# Changing a helical minibinder against A-type ATP synthase subunit E

Target, A-type ATP synthase subunit E: MTAEKIIQQIKKDSEKEKNQILDEAKKQASVIIKEAKKQAEKESEKILSDGKKQSENIDKIMISRANQEAKKEMMNAREKIIEECFIKAHHYLSTLNETKYRTMMTKLIKNGVKKLGKKCTILTSRDIDKEIAGNMGLKISGTVETSGGVILKSADGKITLDHTFDGILKRKKNEIRIKVGMLLFSE

Starting binder: MKKKKKIKKLLKALIKVLATWIIEWLEFLMGGGDGKKGGKKLEKKFAELRKLWREFKKARSKA

Here is the predicted structure of the unmutated complex.
Amino acid sequence: MTAEKIIQQIKKDSEKEKNQILDEAKKQASVIIKEAKKQAEKESEKILSDGKKQSENIDKIMISRANQEAKKEMMNAREKIIEECFIKAHHYLSTLNETKYRTMMTKLIKNGVKKLGKKCTILTSRDIDKEIAGNMGLKISGTVETSGGVILKSADGKITLDHTFDGILKRKKNEIRIKVGMLLFSE
Amino acid sequence: MKKKKKIKKLLKALIKVLATWIIEWLEFLMGGGDGKKGGKKLEKKFAELRKLWREFKKARSKA
């Protein structure tokens, strides 16, 4: 075997070993790239999934807030309607003409006497009330400062019947509010 | 907005009709009504009021 053939064999073996190292390095790099790609796809899917979930949750919260705001506005409108209507009713009663006031008070005083007896006393708010009470033989025990109506008291003073316009509206307010709610605002 | 003005107009109409109903109901009771159902006039007013309320709700729900 010549020295030239030995050197040539060493070069072949070195080239083969070099190629094996390069092939192994390429395989390892390919595995690393493949695993990095797989990891990136998994993380991308999670980011998109989490973002979709968060977007859906935000949408649900915003719809819920809009519904709550609409409900609050509706409840405020109902309260405003009812309050303004009671103001208008009070104003109407306070500004009744003499004929309507007299007719109404005659009935209210008669009703009170029926409940309390002929010996009841009356607190009047207007001169017309004094006239009506006098015609019925009632004792006038004083006056009451109010928009209209009278207060009657039993002879023993134990029962007071508030037939003032303010008192009547106050007592009927809950009944009217319920009736209006049932017939108009039912939902 | 045009929708906001329509809602305001419907609200004003509702208040007017309901106040009229309350006044007529109180006048009926205080004027010697014995609580009987002579309230056919009152029920017609309520039907009108219910119609206006439905229109008001419809206008608000489309907002």
């Amino acid at each position: 075997m010549t020295a030239e053939k030995i050197i040539q064999q060493i070069k072949k073996d070195s080239e083969k070993e070099k190629n094996q190292i390069l092939d192994e390095a390429k395989k390892q790099a390919s595995v690393i790239i493949k695993e990095a790609k797989k990891q990136a796809e998994k993380e991308s899917e999670k980011i998109l999934s989490d973002g979709k979930k968060q977007s859906e949750n935000i949408d649900k919260i915003m719809i819920s807030r809009a519904n709550q705001e609409a409900k609050k506005e509706m409840m405020n409108a109902r309260e405003k309607i009812i309050e303004e209507c009671f103001i208008k009713a009070h104003h109407y009663l306070s500004t009744l003409n003499e004929t309507k006031y007299r007719t109404m008070m005659t009935k209210l005083i008669k009703n009170g006497v029926k409940k309390l007896g002929k010996k009841c006393t009356i607190l009047t708010s207007r001169d017309i009330d004094k006239e009506i009470a006098g015609n019925m033989g009632l004792k006038i025990s004083g006056t009451v400062e109010t928009s209209g109506g009278v207060i009657l008291k039993s002879a023993d003073g134990k029962i007071t019947l508030d037939h003032t316009f303010d008192g009547i509206l106050k007592r009927k307010k809950n009944e009217i509010r319920i009736k209006v709610g049932m017939l108009l605002f039912s939902e | 907005m045009k929708k906001k003005k329509k809602i305001k107009k419907l609200l004003k109409a509702l208040i007017k009709v309901l106040a009229t109903w309350i006044i007529e109901w109180l006048e009926f009771l205080m004027g010697g009504g014995d609580g009987k159902k002579g309230g056919k006039k009152l029920e017609k007013k309520f039907a009108e009021l219910r119609k206006l309320w439905r229109e008001f709700k419809k206008a608000r729900s489309k907002a």

The site is a largely hydrophobic stretch of target helices, edged with charged side chains. The binder's first helix runs from target Ile81 and Cys85, past Ala89, Tyr92 and Ile176, to Met104 and Ile168. Its second helix covers target Leu183 and Leu184.

All structures and binding outcomes here are computed predictions, with no measurements behind them. Each variant is compared with the parent sequence, meaning the best design so far.

## Leu11Phe + Ala19Tyr + Leu26Val + Leu49Ile

These four changes leave predicted binding about the same, so the parent sequence stays. Phe11 reaches target Lys80 as well as Ile81, and Tyr19, despite its bulk, keeps alanine's contacts with target Cys85 and Lys88. The shorter Val26 only grazes target Leu169, while Ile49 shifts from target Leu184 to Leu183. Small gains and losses may cancel.

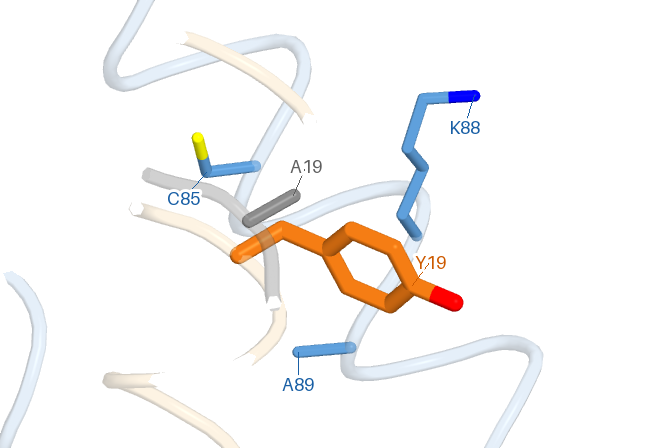
Ala19Tyr beside target Cys85, Lys88 and Ala89, with the old side chain gray, the new one orange and target residues blue. Here and below, any dashes link polar atoms that lie close in one sampled model; the discussion ignores those that don't recur across predictions.

## Ile23Val + Leu29Glu + Trp53Phe

This variant is predicted to bind more tightly and becomes the parent sequence. Val23 keeps target Ala89 and trades Tyr92 for Leu93, while binder Ala19 and Thr20 pick up that tyrosine. The smaller valine may let the helix settle closer, though its effect is not isolated. Glu29 has no stable partner, and Phe53 still rests on target Leu184 but loses tryptophan's hydrogen bond to its backbone.

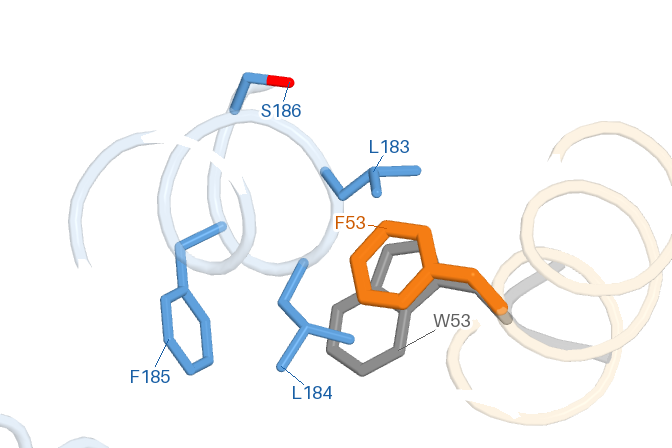
Trp53Phe near target Leu183, Leu184 and Phe185, with the old binder overlaid on the new pose.

## Glu27His + Phe46Leu + Leu49Arg + Phe53Met

Predicted binding hardly moves, and none of these changes is kept. His27 stays against target Met104 but gives up the salt bridge to Lys107. Arg49 adds a hydrogen bond to the backbone of target Leu183, whereas Met53 only brushes target Leu184. The new bond may offset the losses.

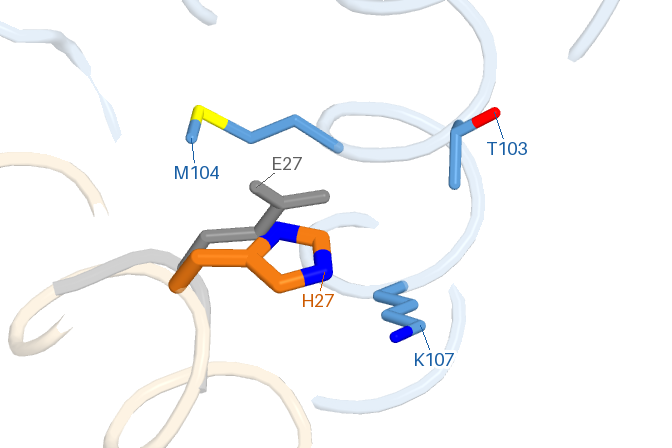
Glu27His with target Thr103, Met104 and Lys107.

## Lys16Leu + Phe46Ile

The pair is predicted to bind about as well as the parent sequence, which is retained. Leu16 lies against target Tyr92, which lysine scarcely reaches, and Ile46 takes over phenylalanine's contact with target Leu183. Binder Lys57 loses its salt bridge to target Glu187, possibly balancing the added packing.

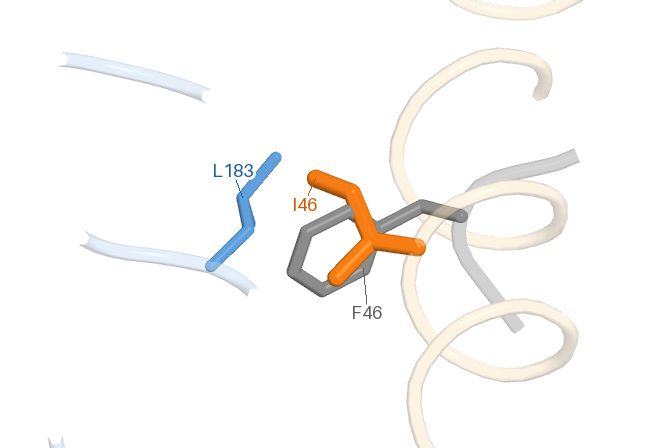
Phe46Ile next to target Leu183.

## Thr20Arg + Glu27Arg

With two new arginines, the binder is predicted to bind more tightly, and both carry forward. Arg20 remains on target Tyr92. Arg27 loses the salt bridge to target Lys107 but lies along Lys100 and Met104, presumably using its hydrocarbon stem. Binder Glu29 now pairs with target Lys172, so some of the benefit may be indirect.

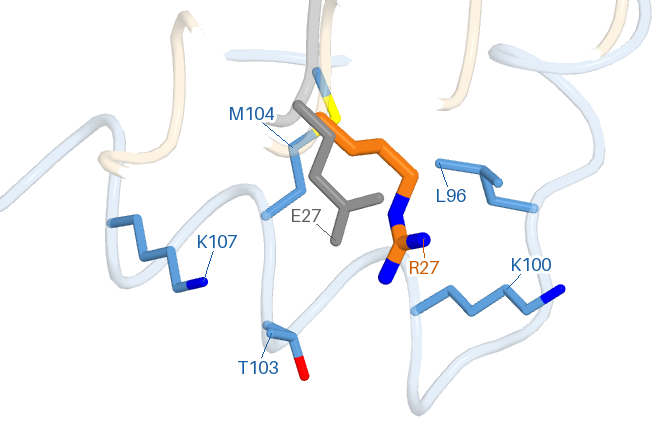
Glu27Arg among target Lys100, Met104 and Lys107.

## Arg20Ala + Ile22Met + Phe46Ile + Phe53Val

This combination is predicted to bind more weakly and is dropped. Met22 adds target Phe86 and Val53 keeps target Leu184, but Ala20 nearly loses target Tyr92, and neither Ile46 nor Val53 holds target Leu183. Since Phe46Ile is tolerated alongside Lys16Leu, removing both second-helix rings may be the problem, although the first-helix changes could also contribute.

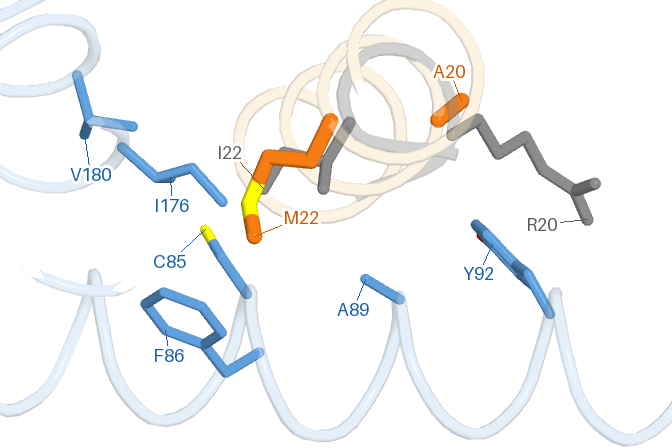
Ile22Met and Arg20Ala with target Cys85, Phe86, Ala89, Tyr92 and Ile176.

## Lys16Trp + Arg20Tyr + Met30Val + Leu49Tyr

Weaker binding is predicted here, so the parent sequence stands. Trp16 gains packing against target Lys88 and Tyr92, and Tyr20 and Val30 keep their predecessors' partners. Tyr49, however, comes away from target Leu183. That loss, or valine's shorter reach, may outweigh the added aromatic surface.

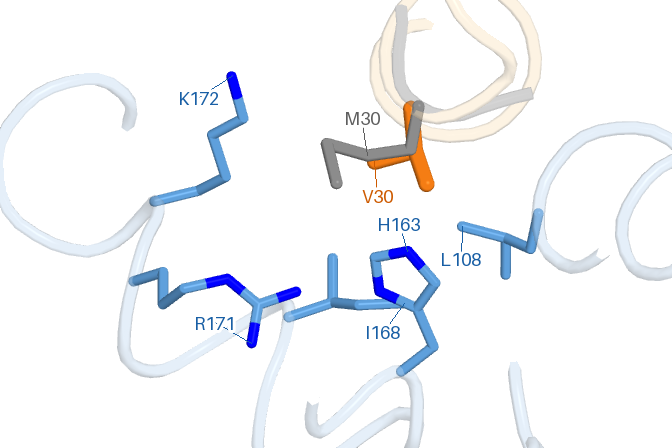
Met30Val near target Leu108, His163 and Ile168.

## Leu18Trp + Ala19Val + Trp25Asn

The variant is predicted to bind far more weakly and is discarded. It cannot be placed reliably on the target, so only the old contacts offer clues. Leu18 sits among target Cys85, Val180 and Leu184, where tryptophan may not fit. Trp25 spans target Lys172, Glu175, Ile176 and Lys179, probably too much surface for a small, polar asparagine. Valine also favors helices less than alanine does.

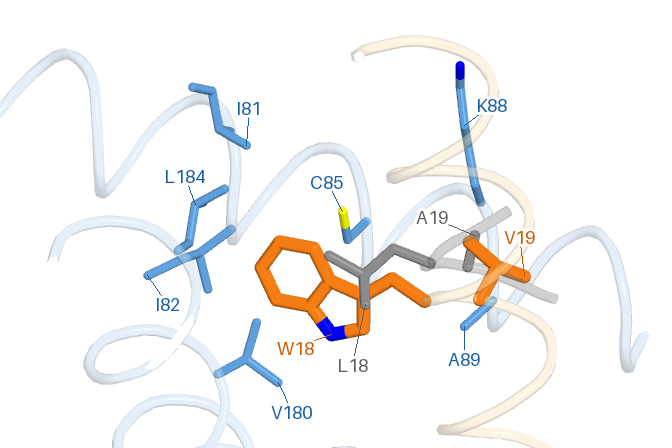
Leu18Trp and Ala19Val with target Cys85, Lys88, Ala89, Val180 and Leu184.

## Leu18Thr + Met30Ile

Together these changes give tighter predicted binding and enter the parent sequence. Thr18 keeps target Cys85 and Val180 while releasing Leu184. Ile30 retains target Leu108 and exchanges Ile168 for Met104 and Lys107, and binder Leu26 gains target Ile176. This looks like a better seating of the helix end, but neither change can be credited alone.

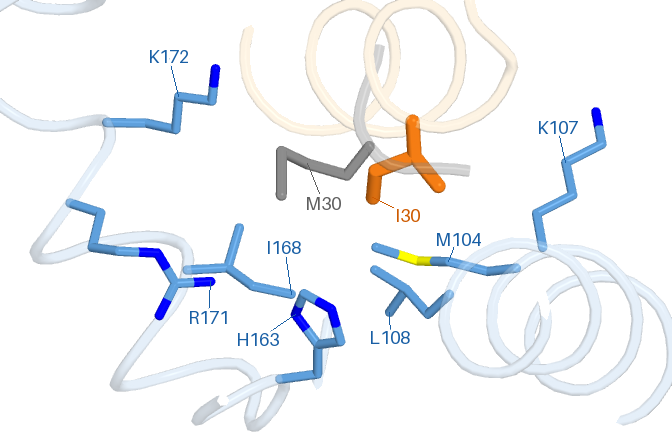
Met30Ile amid target Met104, Lys107, Leu108 and Ile168.

## Leu11Ile + Ile15Asp + Leu26Ile

This set is predicted to bind far more weakly and goes no further. Asp15 forms a salt bridge with target Lys88 but abandons isoleucine's packing on Glu84 and Cys85. Ile11 loses target Ile81, and Ile26 trades target Lys172 and Ile176 for Ile168. An exposed ion pair probably cannot repay so much lost hydrophobic contact.

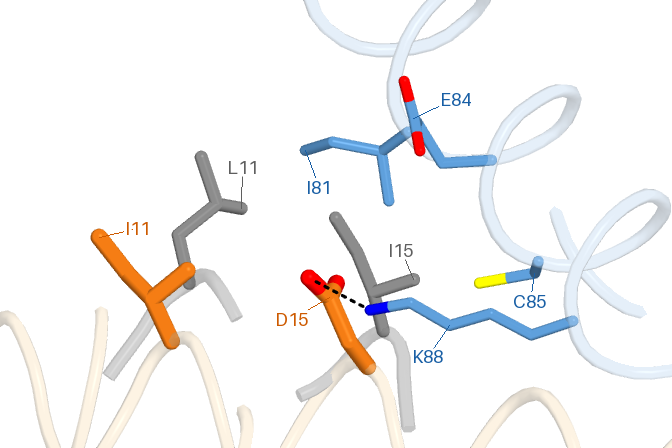
Ile15Asp and Leu11Ile beside target Ile81, Glu84, Cys85 and Lys88.

## Trp25Tyr + Gly31Leu + Phe46Gln + Leu49Ile

The resulting binder is predicted to bind more tightly, and all four changes are kept. Tyr25 preserves ring packing on target Ile176 and Lys179 and adds a hydrogen bond to Glu175. Leu31 supplies a side chain that reaches target Thr103 and Lys107. Either could help, while Gln46 and Ile49 simply stay on target Leu183.

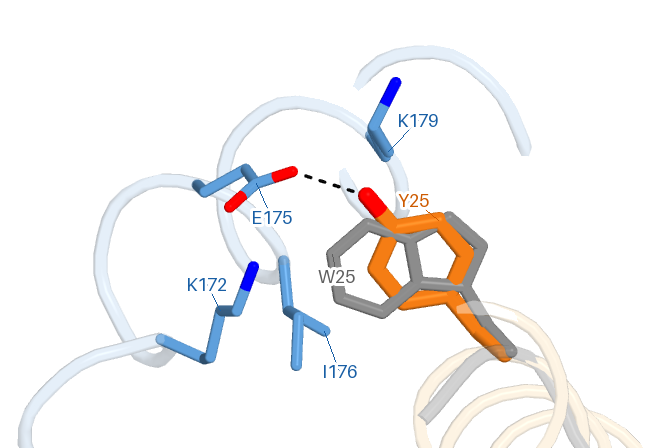
Trp25Tyr with target Lys172, Glu175, Ile176 and Lys179.

## Ile7Ala + Ala19Gly + Leu31Asp

Predicted binding tightens, making this the new parent sequence. The contacts explain it poorly. Position 7 has no lasting partner before or after, Gly19 only skims the patch around target Ala89, and Asp31 hardly meets target Lys107, although their charges are complementary. Elsewhere, binder Leu26 regains target Ile168 and binder Ile30 regains target Met104, suggesting a small shift of the helix.

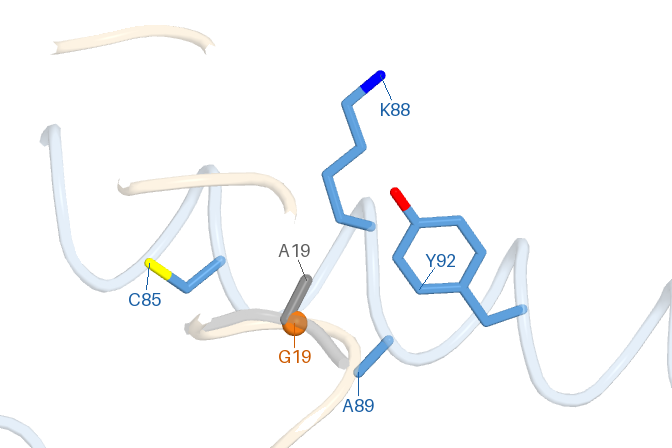
Ala19Gly facing target Cys85, Lys88, Ala89 and Tyr92.

## Tyr25Trp + Leu26Phe + Ile30Val

This trio is predicted to bind more weakly and is set aside. Trp25 loses the hydrogen bond to target Glu175, and Val30 loses target Met104. Phe26 reaches target Leu93, Met104 and Phe165 but leaves Lys172 and Ile176. Touching new hydrophobic residues need not mean a better fit.

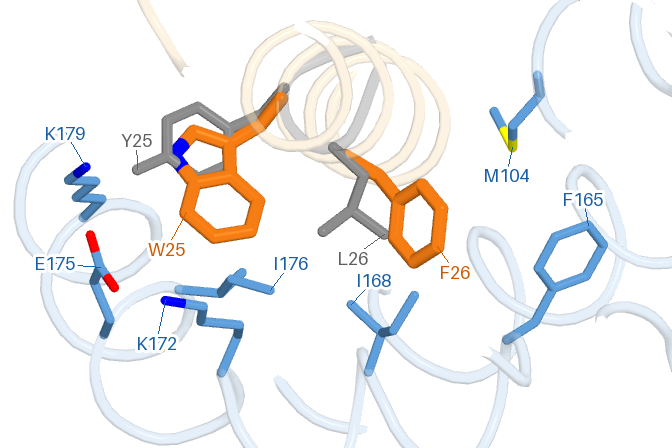
Leu26Phe and Tyr25Trp among target Met104, Phe165, Ile168, Glu175 and Ile176.

## Lys16Gln + Gly19Ala + Arg27Lys + Phe53Trp

The prediction is essentially unchanged, so the parent sequence holds. Ala19 restores packing around target Ala89, Trp53 restores the hydrogen bond to target Leu184's backbone, and Gln16 remains peripheral. Against that, Lys27 lacks arginine's contact with target Lys100, and binder Leu26 slips off target Ile176, which may even things out.

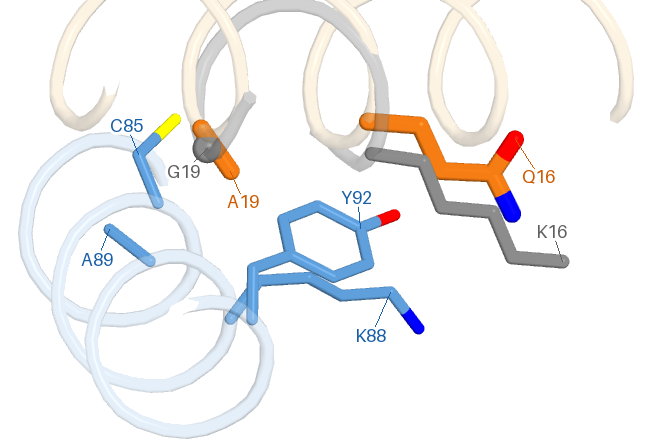
Gly19Ala and Lys16Gln near target Cys85, Lys88, Ala89 and Tyr92.

## Leu14Phe + Tyr25Val + Leu26Gln

These changes weaken predicted binding and are not adopted. Phe14 adds target Ile81, but Val25 loses all of tyrosine's steady contacts, and Gln26 lets go of target Leu169 and Ile176. Removing a ring and putting an amide into a hydrophobic patch are both plausible costs.

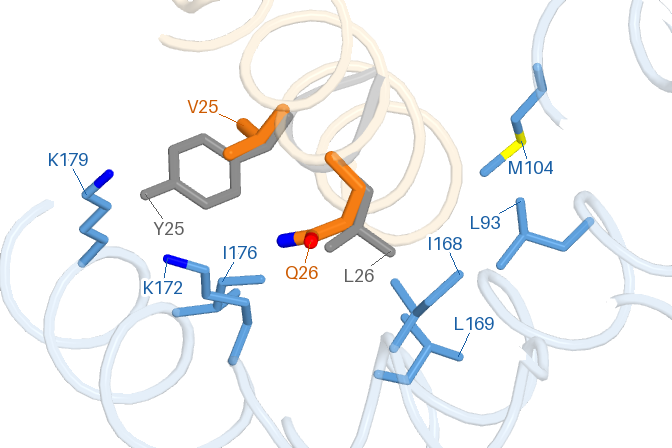
Leu26Gln and Tyr25Val with target Ile168, Leu169, Lys172, Ile176 and Lys179.

## The final design and what this target wants

The best design is the variant that introduces Ile7Ala + Ala19Gly + Leu31Asp. It is predicted to bind far more tightly than the start, with a confidently modelled interface. In all, it carries Ile7Ala + Leu18Thr + Ala19Gly + Thr20Arg + Ile23Val + Trp25Tyr + Glu27Arg + Leu29Glu + Met30Ile + Gly31Asp + Phe46Gln + Leu49Ile + Trp53Phe.

Final binder: MKKKKKAKKLLKALIKVTGRWIVEYLRFEIDGGDGKKGGKKLEKKQAEIRKLFREFKKARSKA

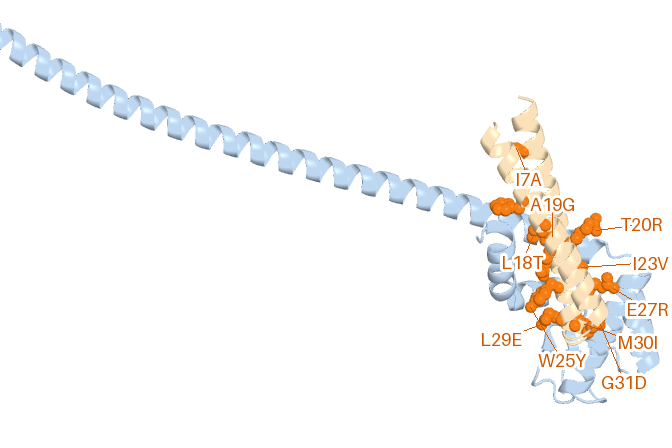
The final complex, with the target pale blue, the binder pale orange and side chains that differ from the start as orange spheres.

Because every variant combines changes, preferences at single positions are inferences. The predictions favor a first helix lined with mostly aliphatic side chains of moderate size: Leu11 on target Ile81, Ile15 and Thr18 on target Cys85, Ile22 and Val23 around target Ala89, Leu26 on target Leu169 and Ile176, and Ile30 on target Met104 and Leu108.

Along the edges, they favor rings at binder Trp21 and Tyr25 against target Lys179, with the tyrosine also bonding to target Glu175. Binder Arg20 and Arg27 provide long side chains over target Tyr92 and Met104, and binder Glu29 supplies an acid for target Lys172. On the second helix, Ile49 and Phe53 cover target Leu183 to Phe185. Binder positions 16, 19 and 46 accept varied side chains.

The predictions argue against aspartate at binder position 15, tryptophan at 18, small side chains at 25, phenylalanine or glutamine at 26, and valine at 30, each seen only in variants expected to bind more weakly. They also favor keeping target Ile81, Cys85 and Leu183 covered over adding a salt bridge or a larger ring at their expense.